# Mutations in a minibinder against Arabidopsis dehydrodolichyl diphosphate synthase 6

A tryptophan flanked by leucines and arginines marked the binding site on dehydrodolichyl diphosphate synthase 6 from Arabidopsis thaliana. A helical minibinder of 74 residues was modelled against this surface. All structures and binding outcomes were computational estimates, and none was measured.

Target sequence: MAELPGQIRHIGGRMSQLLEQIYGFSRRSLFRVISMGPIPCHIAFIMDGNRRYAKKCGLLDGSGHKAGFSALMSMLQYCYELGIKYVTIYAFSIDNFRRKPEEVESVMDLMLEKIKSLLEKESIVHQYGIRVYFIGNLALLNDQVRAAAEKVMKATAKNSRVVLLICIAYNSTDEIVQAVKKSCINKSDNIEASNYKHEDSDSDIEGTDMENQEKKIQLVDIEENMQMSVAPNPDILIRSSGETRLSNFLLWQTGNTQLCSPAALWPEIGLRHLLWAILNFQRNHSYLEKRKKQL

Starting binder: MEEVRLQLEEIMEELKAADTLEEIDALSYRMAELAKIVYGYIYDPNGGKWTDDEIKAFELILDIRETMLEKMLN

In silico complex, binder last:
């Protein structure tokens, strides 16, 4: 369904243009109101409820994901217009591979189609200069999906206006394990390099503390090796369908993230839900500043 | 700051009576100017404790913004 409110069907010509002018005016006013306060830098989404939406509306299988994709494109447009720099979505978890093979293949085919569409001239990615990252264990994807994802990342690598992070074949457990493994490998390589050089000045001034830091895995080593380190931690995480669980999504990154769980199914999520989440963020952010001054 | 708070109170009363998007939009421009002043005091790194008038103005800005969003989204 178009982004028009209610059950208004597409109307050709003059009426459609008039409705777009009204929504454009309203959207500018709404954004003026919300932009009076601090705009969040990074919003993350768990897009839940596409299948339930299709059932609710009597649509064919797969149509819920099409409606969900349309809702995502609208949301990216709103985030761009509001000046939100980072947007992250949970597109497909590692645990989803345990579904029926036919279902997994159908989702992979749909994802391939949607990933390829990101490079079309009409796409919001092209129009807004969005940089796209795919975050996850991409080796678990079939060759076609992986190649398409890599092509999109390469084609958008110089874009800087908005950064879209697509978590695919992802969960926090896998991300953390991989970050720890990388940290161990990097630390081992540094120890070997240090031993090989035998530099006299290594131990003169801060040798004991510096050597201990080089031998130990530090929290910063893990943080630097997290795939999500390309973005700051999310300010807001929105999960549709009234679900409050994080489902192994961004667990390392969401310690100070404001969680929002609107009851609406993902295709029903719109500007209203985004603006209320941002207003709530701004209320909390402003109260934190107030408490700092009172202390 | 008292003058700003009084103007915000006037905006809130006008907003309660507003029936059209054009009326709400006009109020949002006036609101934006006043909000800039209030947030300038709130986020001033050299500022001290918030005064009672600053707190009241800040809370009123939040209430007005919520009301504007409700009217424009419904």
């Amino acid at each position: 369904m178009a982004e028009l409110p209610g059950q208004i069907r597409h109307i050709g010509g003059r009426m459609s243009q008039l409705l777009e002018q009204i929504y454009g005016f309203s959207r500018r006013s709404l954004f003026r109101v919300i932009s009076m306060g601090p705009i969040p830098c990074h919003i993350a989404f768990i897009m839940d409820g596409n299948r339930r939406y299709a059932k609710k509306c009597g649509l064919l299988d797969g149509s819920g994901h099409k409606a969900g994709f349309s809702a995502l494109m609208s949301m990216l447009q709103y985030c761009y217009e509001l000046g939100i720099k980072y947007v992250t979505i949970y597109a497909f978890s590692i645990d989803n591979f345990r579904r029926k093979p036919e279902e997994v293949e159908s989702v992979m085919d749909l994802m391939l189609e949607k990933i390829k569409s990101l490079l079309e001239k009409e796409s919001i990615v092209h129009q807004y200069g969005i940089r796209v990252y795919f975050i996850g264990n991409l080796a678990l994807l079939n060759d076609q999906v992986r190649a398409a994802a890599e092509k999109v990342m390469k084609a958008t690598a110089k874009n800087s206006r908005v950064v879209l992070l697509i978590c695919i074949a992802y969960n926090s457990t896998d991300e953390i394990v991989q970050a720890v493994k990388k940290s161990c490998i990097n630390k081992s390589d540094n120890i070997e390099a240090s031993n090989y050089k035998h530099e006299d000045s290594d131990s003169d001034i801060e040798g004991t503390d510096m050597e201990n830091q080089e031998k130990k895995i530090q929290l910063v080593d893990i943080e630097e090796n997290m795939q999500m380190s390309v973005a700051p931690n999310p300010d807001i995480l929105i999960r549709s369908s009234g679900e409050t669980r994080l489902s192994n999504f961004l667990l390392w990154q969401t310690g100070n993230t404001q969680l929002c769980s609107p009851a609406a199914l993902w295709p029903e999520i719109g500007l209203r839900h985004l603006l209320w989440a941002i207003l709530n963020f701004q209320r909390n952010h402003s109260y934190l500043e107030k408490r700092k001054k009172q202390l | 700051m008292e003058e700003v708070r009084l103007q915000l109170e006037e905006i809130m009363e006008e907003l309660k009576a507003a029936d059209t998007l054009e009326e709400i939009d006009a109020l949002s421009y006036r609101m934006a100017e006043l909000a800039k002043i209030v947030y300038g005091y709130i986020y001033d790194p050299n500022g001290g404790k918030w005064t009672d008038d600053e707190i009241k103005a800040f809370e009123l800005i939040l209430d007005i913004r919520e009301t504007m969003l409700e009217k424009m989204l419904n």

Initially, the binder's second helix lay along the target's F25, R32 and M36, while its third covered V33, L279 and the tryptophan, W276. Each variant was compared with the parent sequence, meaning the best design up to that point. All mutations were in the binder.

## M31→S and Y43→F

With M31→S and Y43→F, the variant was expected to be a much weaker binder. In the parent, M31 had rested on the target's M36, and Y43 had lain against the target's H285 and E289 while hydrogen bonding to S286. The variant could not be placed reliably. Either the shorter side chain or the missing hydroxyl may have been responsible.

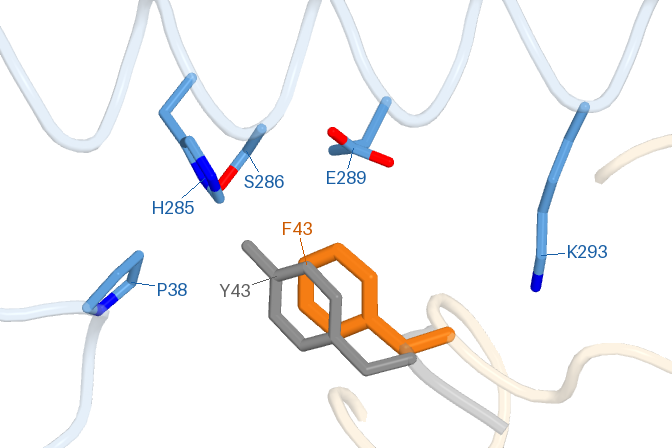
Y43→F near target P38, H285, S286, E289 and K293, with the old side chain gray, the new one orange and target residues blue. Throughout, dashed lines are the polar contacts of just the one model drawn; the text goes by what most predictions agree on, which may be fewer bonds.

## L34→K

L34→K left the score essentially unchanged. Neither side chain at this second-helix position touched the target consistently, which probably explained the tolerance for a charge. The parent sequence was kept.

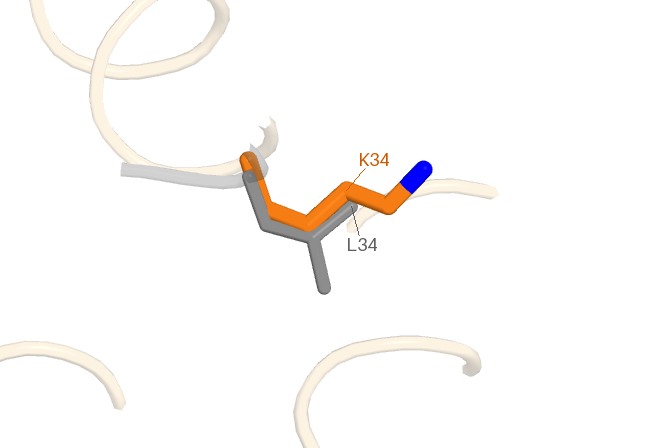
L34→K, with no target residue near enough to be drawn.

## D25→E, E66→R and N74→M

Combining D25→E, E66→R and N74→M gave a variant far inferior by the score. Binder D25 and E66 had formed salt bridges with target R32 and R283, respectively, whereas the terminal N74 only grazed R272. No dependable binding mode emerged. Placing an arginine opposite R283 was a plausible cause, though it was not tested alone.

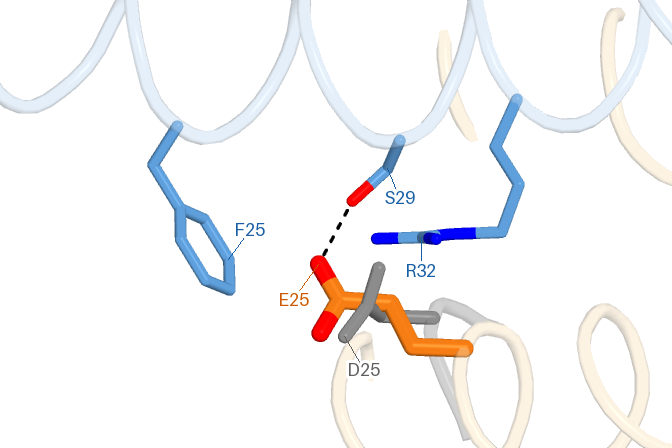
D25→E beside target F25, S29 and R32.

## D25→Q, Y39→F and R65→K

Much weaker binding was predicted for D25→Q, Y39→F and R65→K together. Glutamine removed the charge that had paired with the target's R32. Binder Y39 had covered target M36 and G37, and binder R65 had hydrogen bonded to target Q282 and the backbone of V33 and I34. The variant's position was too uncertain to reveal which change mattered.

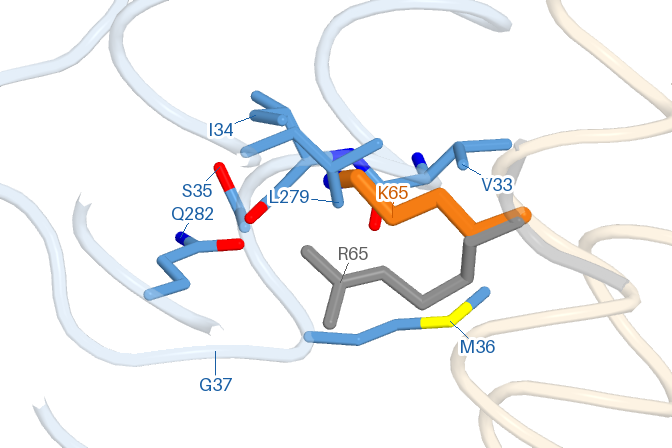
R65→K, overlaid on the earlier pose, near target V33, I34, S35, M36, G37, L279 and Q282.

## Y41→R, W50→Y and M68→F

The variant carrying Y41→R, W50→Y and M68→F was expected to be a much stronger binder and became the parent sequence. In the binder's loop, Y50 kept the tryptophan's packing against target K290 and K293, and added hydrogen bonds to K293 and, through backbone, Q294. In the third helix, F68 spread over target S29, L30 and V33, where methionine had reached only V33.

R41, however, gave up a backbone hydrogen bond to the target's K293 and put a positive charge near it. The gains at 50 and 68 may have outweighed this, but their contributions were not separated.

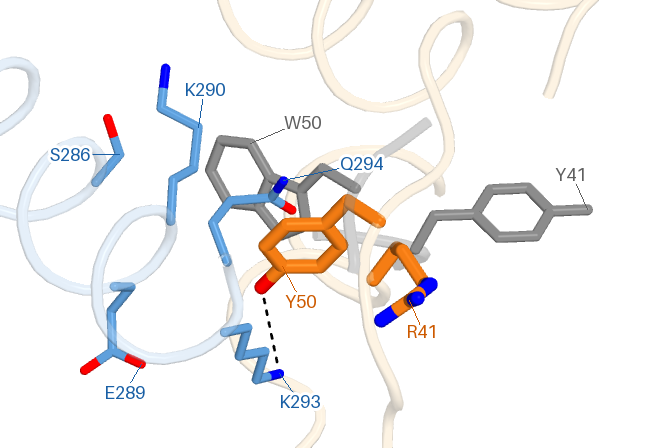
W50→Y and Y41→R with target S286, E289, K290, K293 and Q294.

## M31→I

M31→I was inferior by the score. Methionine had spanned the target's V33 and M36, but isoleucine reached only V33. Although binder A32 gained contact with M36, the result suggested that position 31 needed more reach than a short, branched side chain offered.

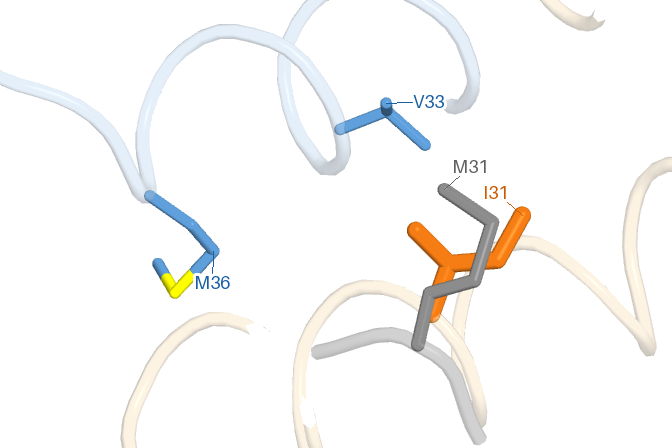
M31→I beside target V33 and M36.

## F58→W, E66→Q and L69→F

F58→W, E66→Q and L69→F together yielded a weaker predicted binder. Both larger residues touched more of the target: W58 added E289 and a hydrogen bond to S286, and F69 added V33, I34 and L275. Q66 still lay on target W276 and L279 but lost the salt bridge to R283. Extra packing may have failed to repay that loss, or may itself have crowded the interface.

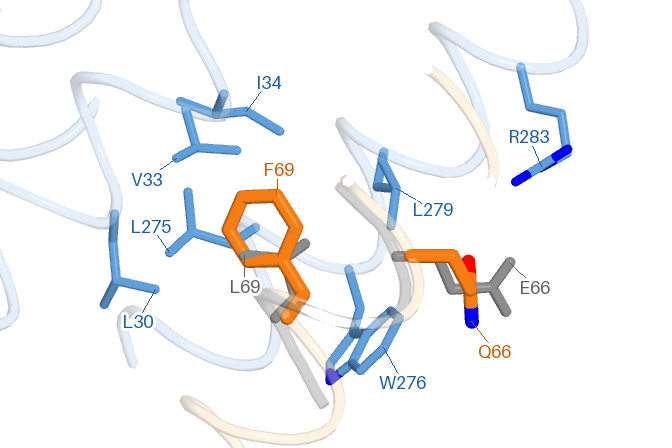
L69→F and E66→Q among target L30, V33, I34, L275, W276, L279 and R283.

## L21→M and G47→Y

By the score, L21→M with G47→Y was far inferior. M21 retained contact with the target's F25 and added S26, while loop position 47 only brushed target K293 before and after. These contacts did not explain the drop. Glycine may have allowed a loop shape that tyrosine disfavored.

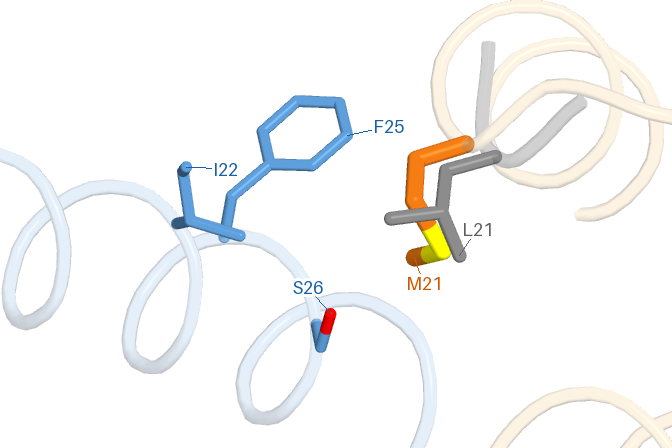
L21→M near target I22, F25 and S26.

## M31→Y and F58→D

Stronger binding was expected from M31→Y with F58→D, and both were carried forward. Y31 preserved the packing on target V33 and M36 and added a hydrogen bond to the V33 backbone. Where F58 had simply leaned on target K290, D58 formed a salt bridge with it and a hydrogen bond to S286. Aspartate appeared well matched to this polar patch, although either mutation could have driven the gain.

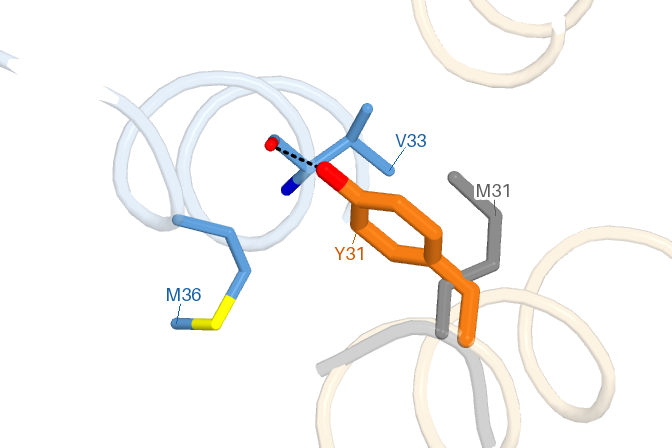
M31→Y against target V33 and M36.

## E59→M and R65→P

The pair E59→M and R65→P was expected to make a far weaker binder. E59 had formed a salt bridge with target K290, and R65 had contacted target V33, L279 and Q282. The binder shifted, leaving M59 on the target's W276 and L279 and P65 just grazing S26. Proline probably disturbed the third helix, though the lost charge pair could also have contributed.

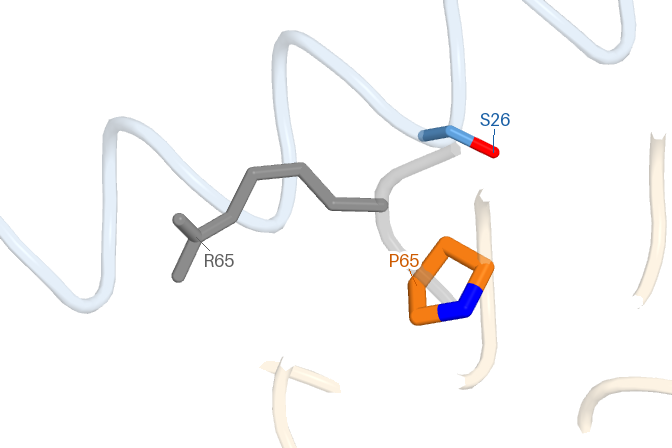
R65→P near target S26, with the old binder overlaid on the new pose.

## K36→I and D58→S

K36→I plus D58→S proved far inferior by the score. Binder K36 had packed against target M36, which isoleucine scarcely reached. S58 kept neither the salt bridge to target K290 nor the hydrogen bond to S286. This was consistent with a useful role for the aspartate, without isolating it.

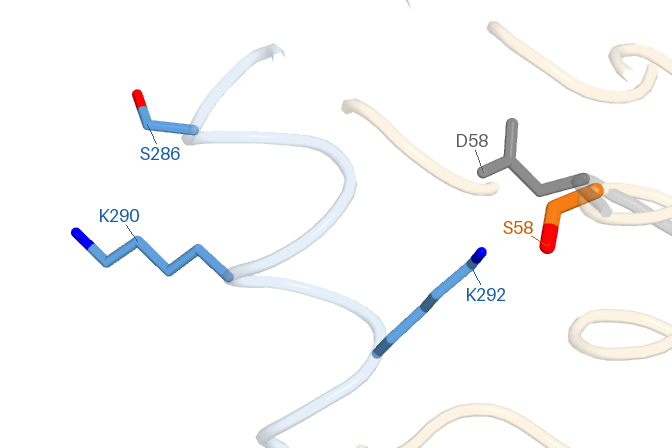
D58→S near target S286, K290 and K292.

## R65→A

R65→A was superior by the score and entered the parent sequence. Arginine had packed on target V33, L279 and Q282 and hydrogen bonded to Q282, whereas alanine made only glancing contact with V33 and L279. Elsewhere, binder I42 regained a backbone hydrogen bond to target K293 and binder K49 met Q294, while binder Y31 lost its hydrogen bond.

The local contacts did not account for the improvement. A small, helix-favoring residue may have seated the binder more easily than a long, charged one beside these hydrophobic groups.

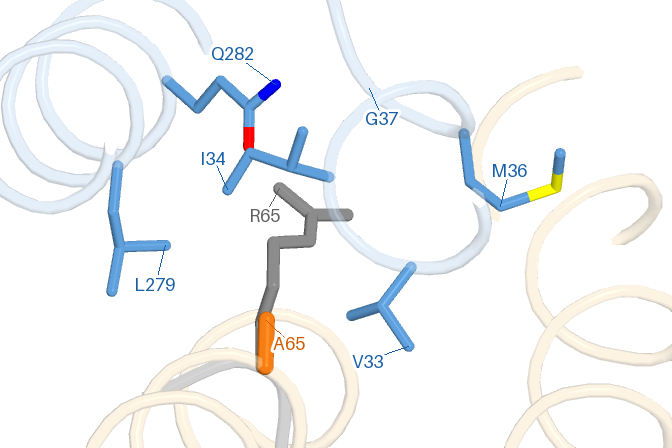
R65→A near target V33, I34, M36, G37, L279 and Q282.

## Y31→M and A35→I

With Y31→M and A35→I, a much weaker binder was predicted. Both original residues had contacted the target's M36, and the variant found no convincing placement. Because methionine at 31 had been accommodated earlier, crowding by I35 seemed the likelier cause, though this remained an inference.

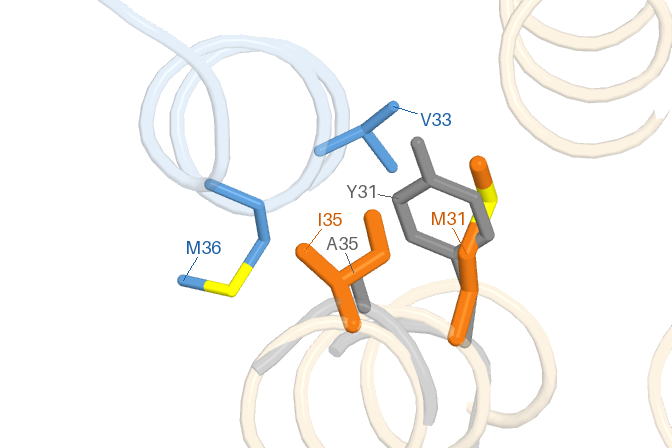
A35→I and Y31→M, overlaid on the earlier pose, beside target V33 and M36.

## R41→Y and L62→F

R41→Y with L62→F was inferior by the score. Y41 removed the positive charge near target K293 but made no lasting contact. F62 still packed on target Q282 and R283 and added S286, yet lost a backbone hydrogen bond to R283. Binder Y43 also lost its hydrogen bond to target H285, so the bulkier ring may have unsettled this region.

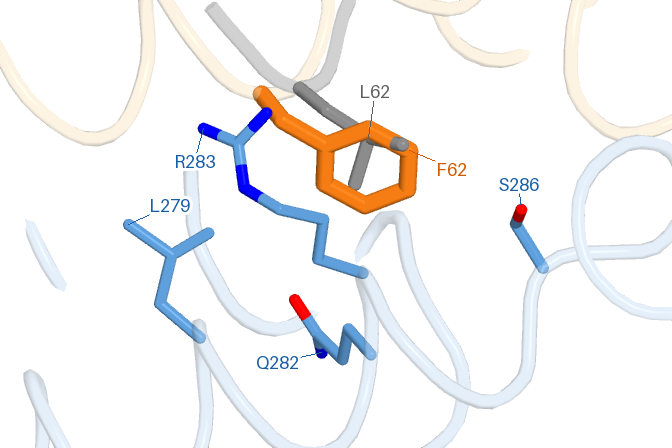
L62→F among target L279, Q282, R283 and S286.

## The resulting design and the target's preferences

The best design carried M31→Y, Y41→R, W50→Y, F58→D, R65→A and M68→F. It had a confidently modelled interface and was expected to be a much stronger binder than the starting design.

Final binder: MEEVRLQLEEIMEELKAADTLEEIDALSYRYAELAKIVYGRIYDPNGGKYTDDEIKADELILDIAETFLEKMLN

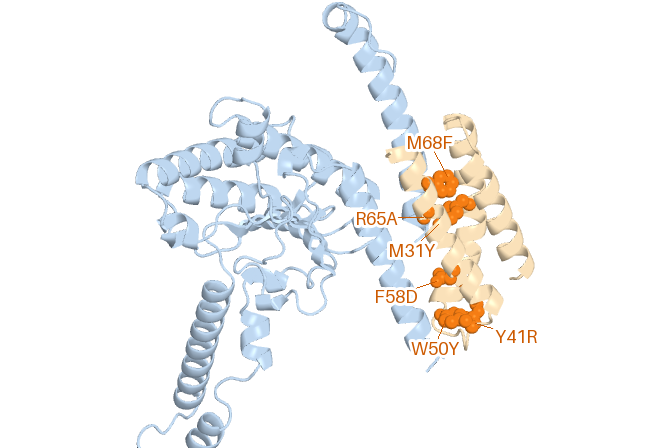
The final complex, with the target pale blue, the binder pale orange and side chains differing from the start as orange spheres.

The predictions favored a hydrophobic center, with binder F68, L69, M72 and L73 covering target L30, V33, L275 and W276. Acidic residues bordered it: binder D25 faced target R32, D63 and E66 faced R283, and D58 faced K290. Binder Y43 and Y50 lay along the target's H285 to Q294 stretch. Around target V33 and M36, the predictions preferred a far-reaching side chain at binder position 31 and alanine at 65.

Isoleucine at 31 was disfavored on its own. Other warnings came only from combined mutations: removing the acidic charges, adding bulk at 35, 62 or 69, replacing loop G47, and putting proline in the third helix. Touching more of the target did not reliably improve predicted binding.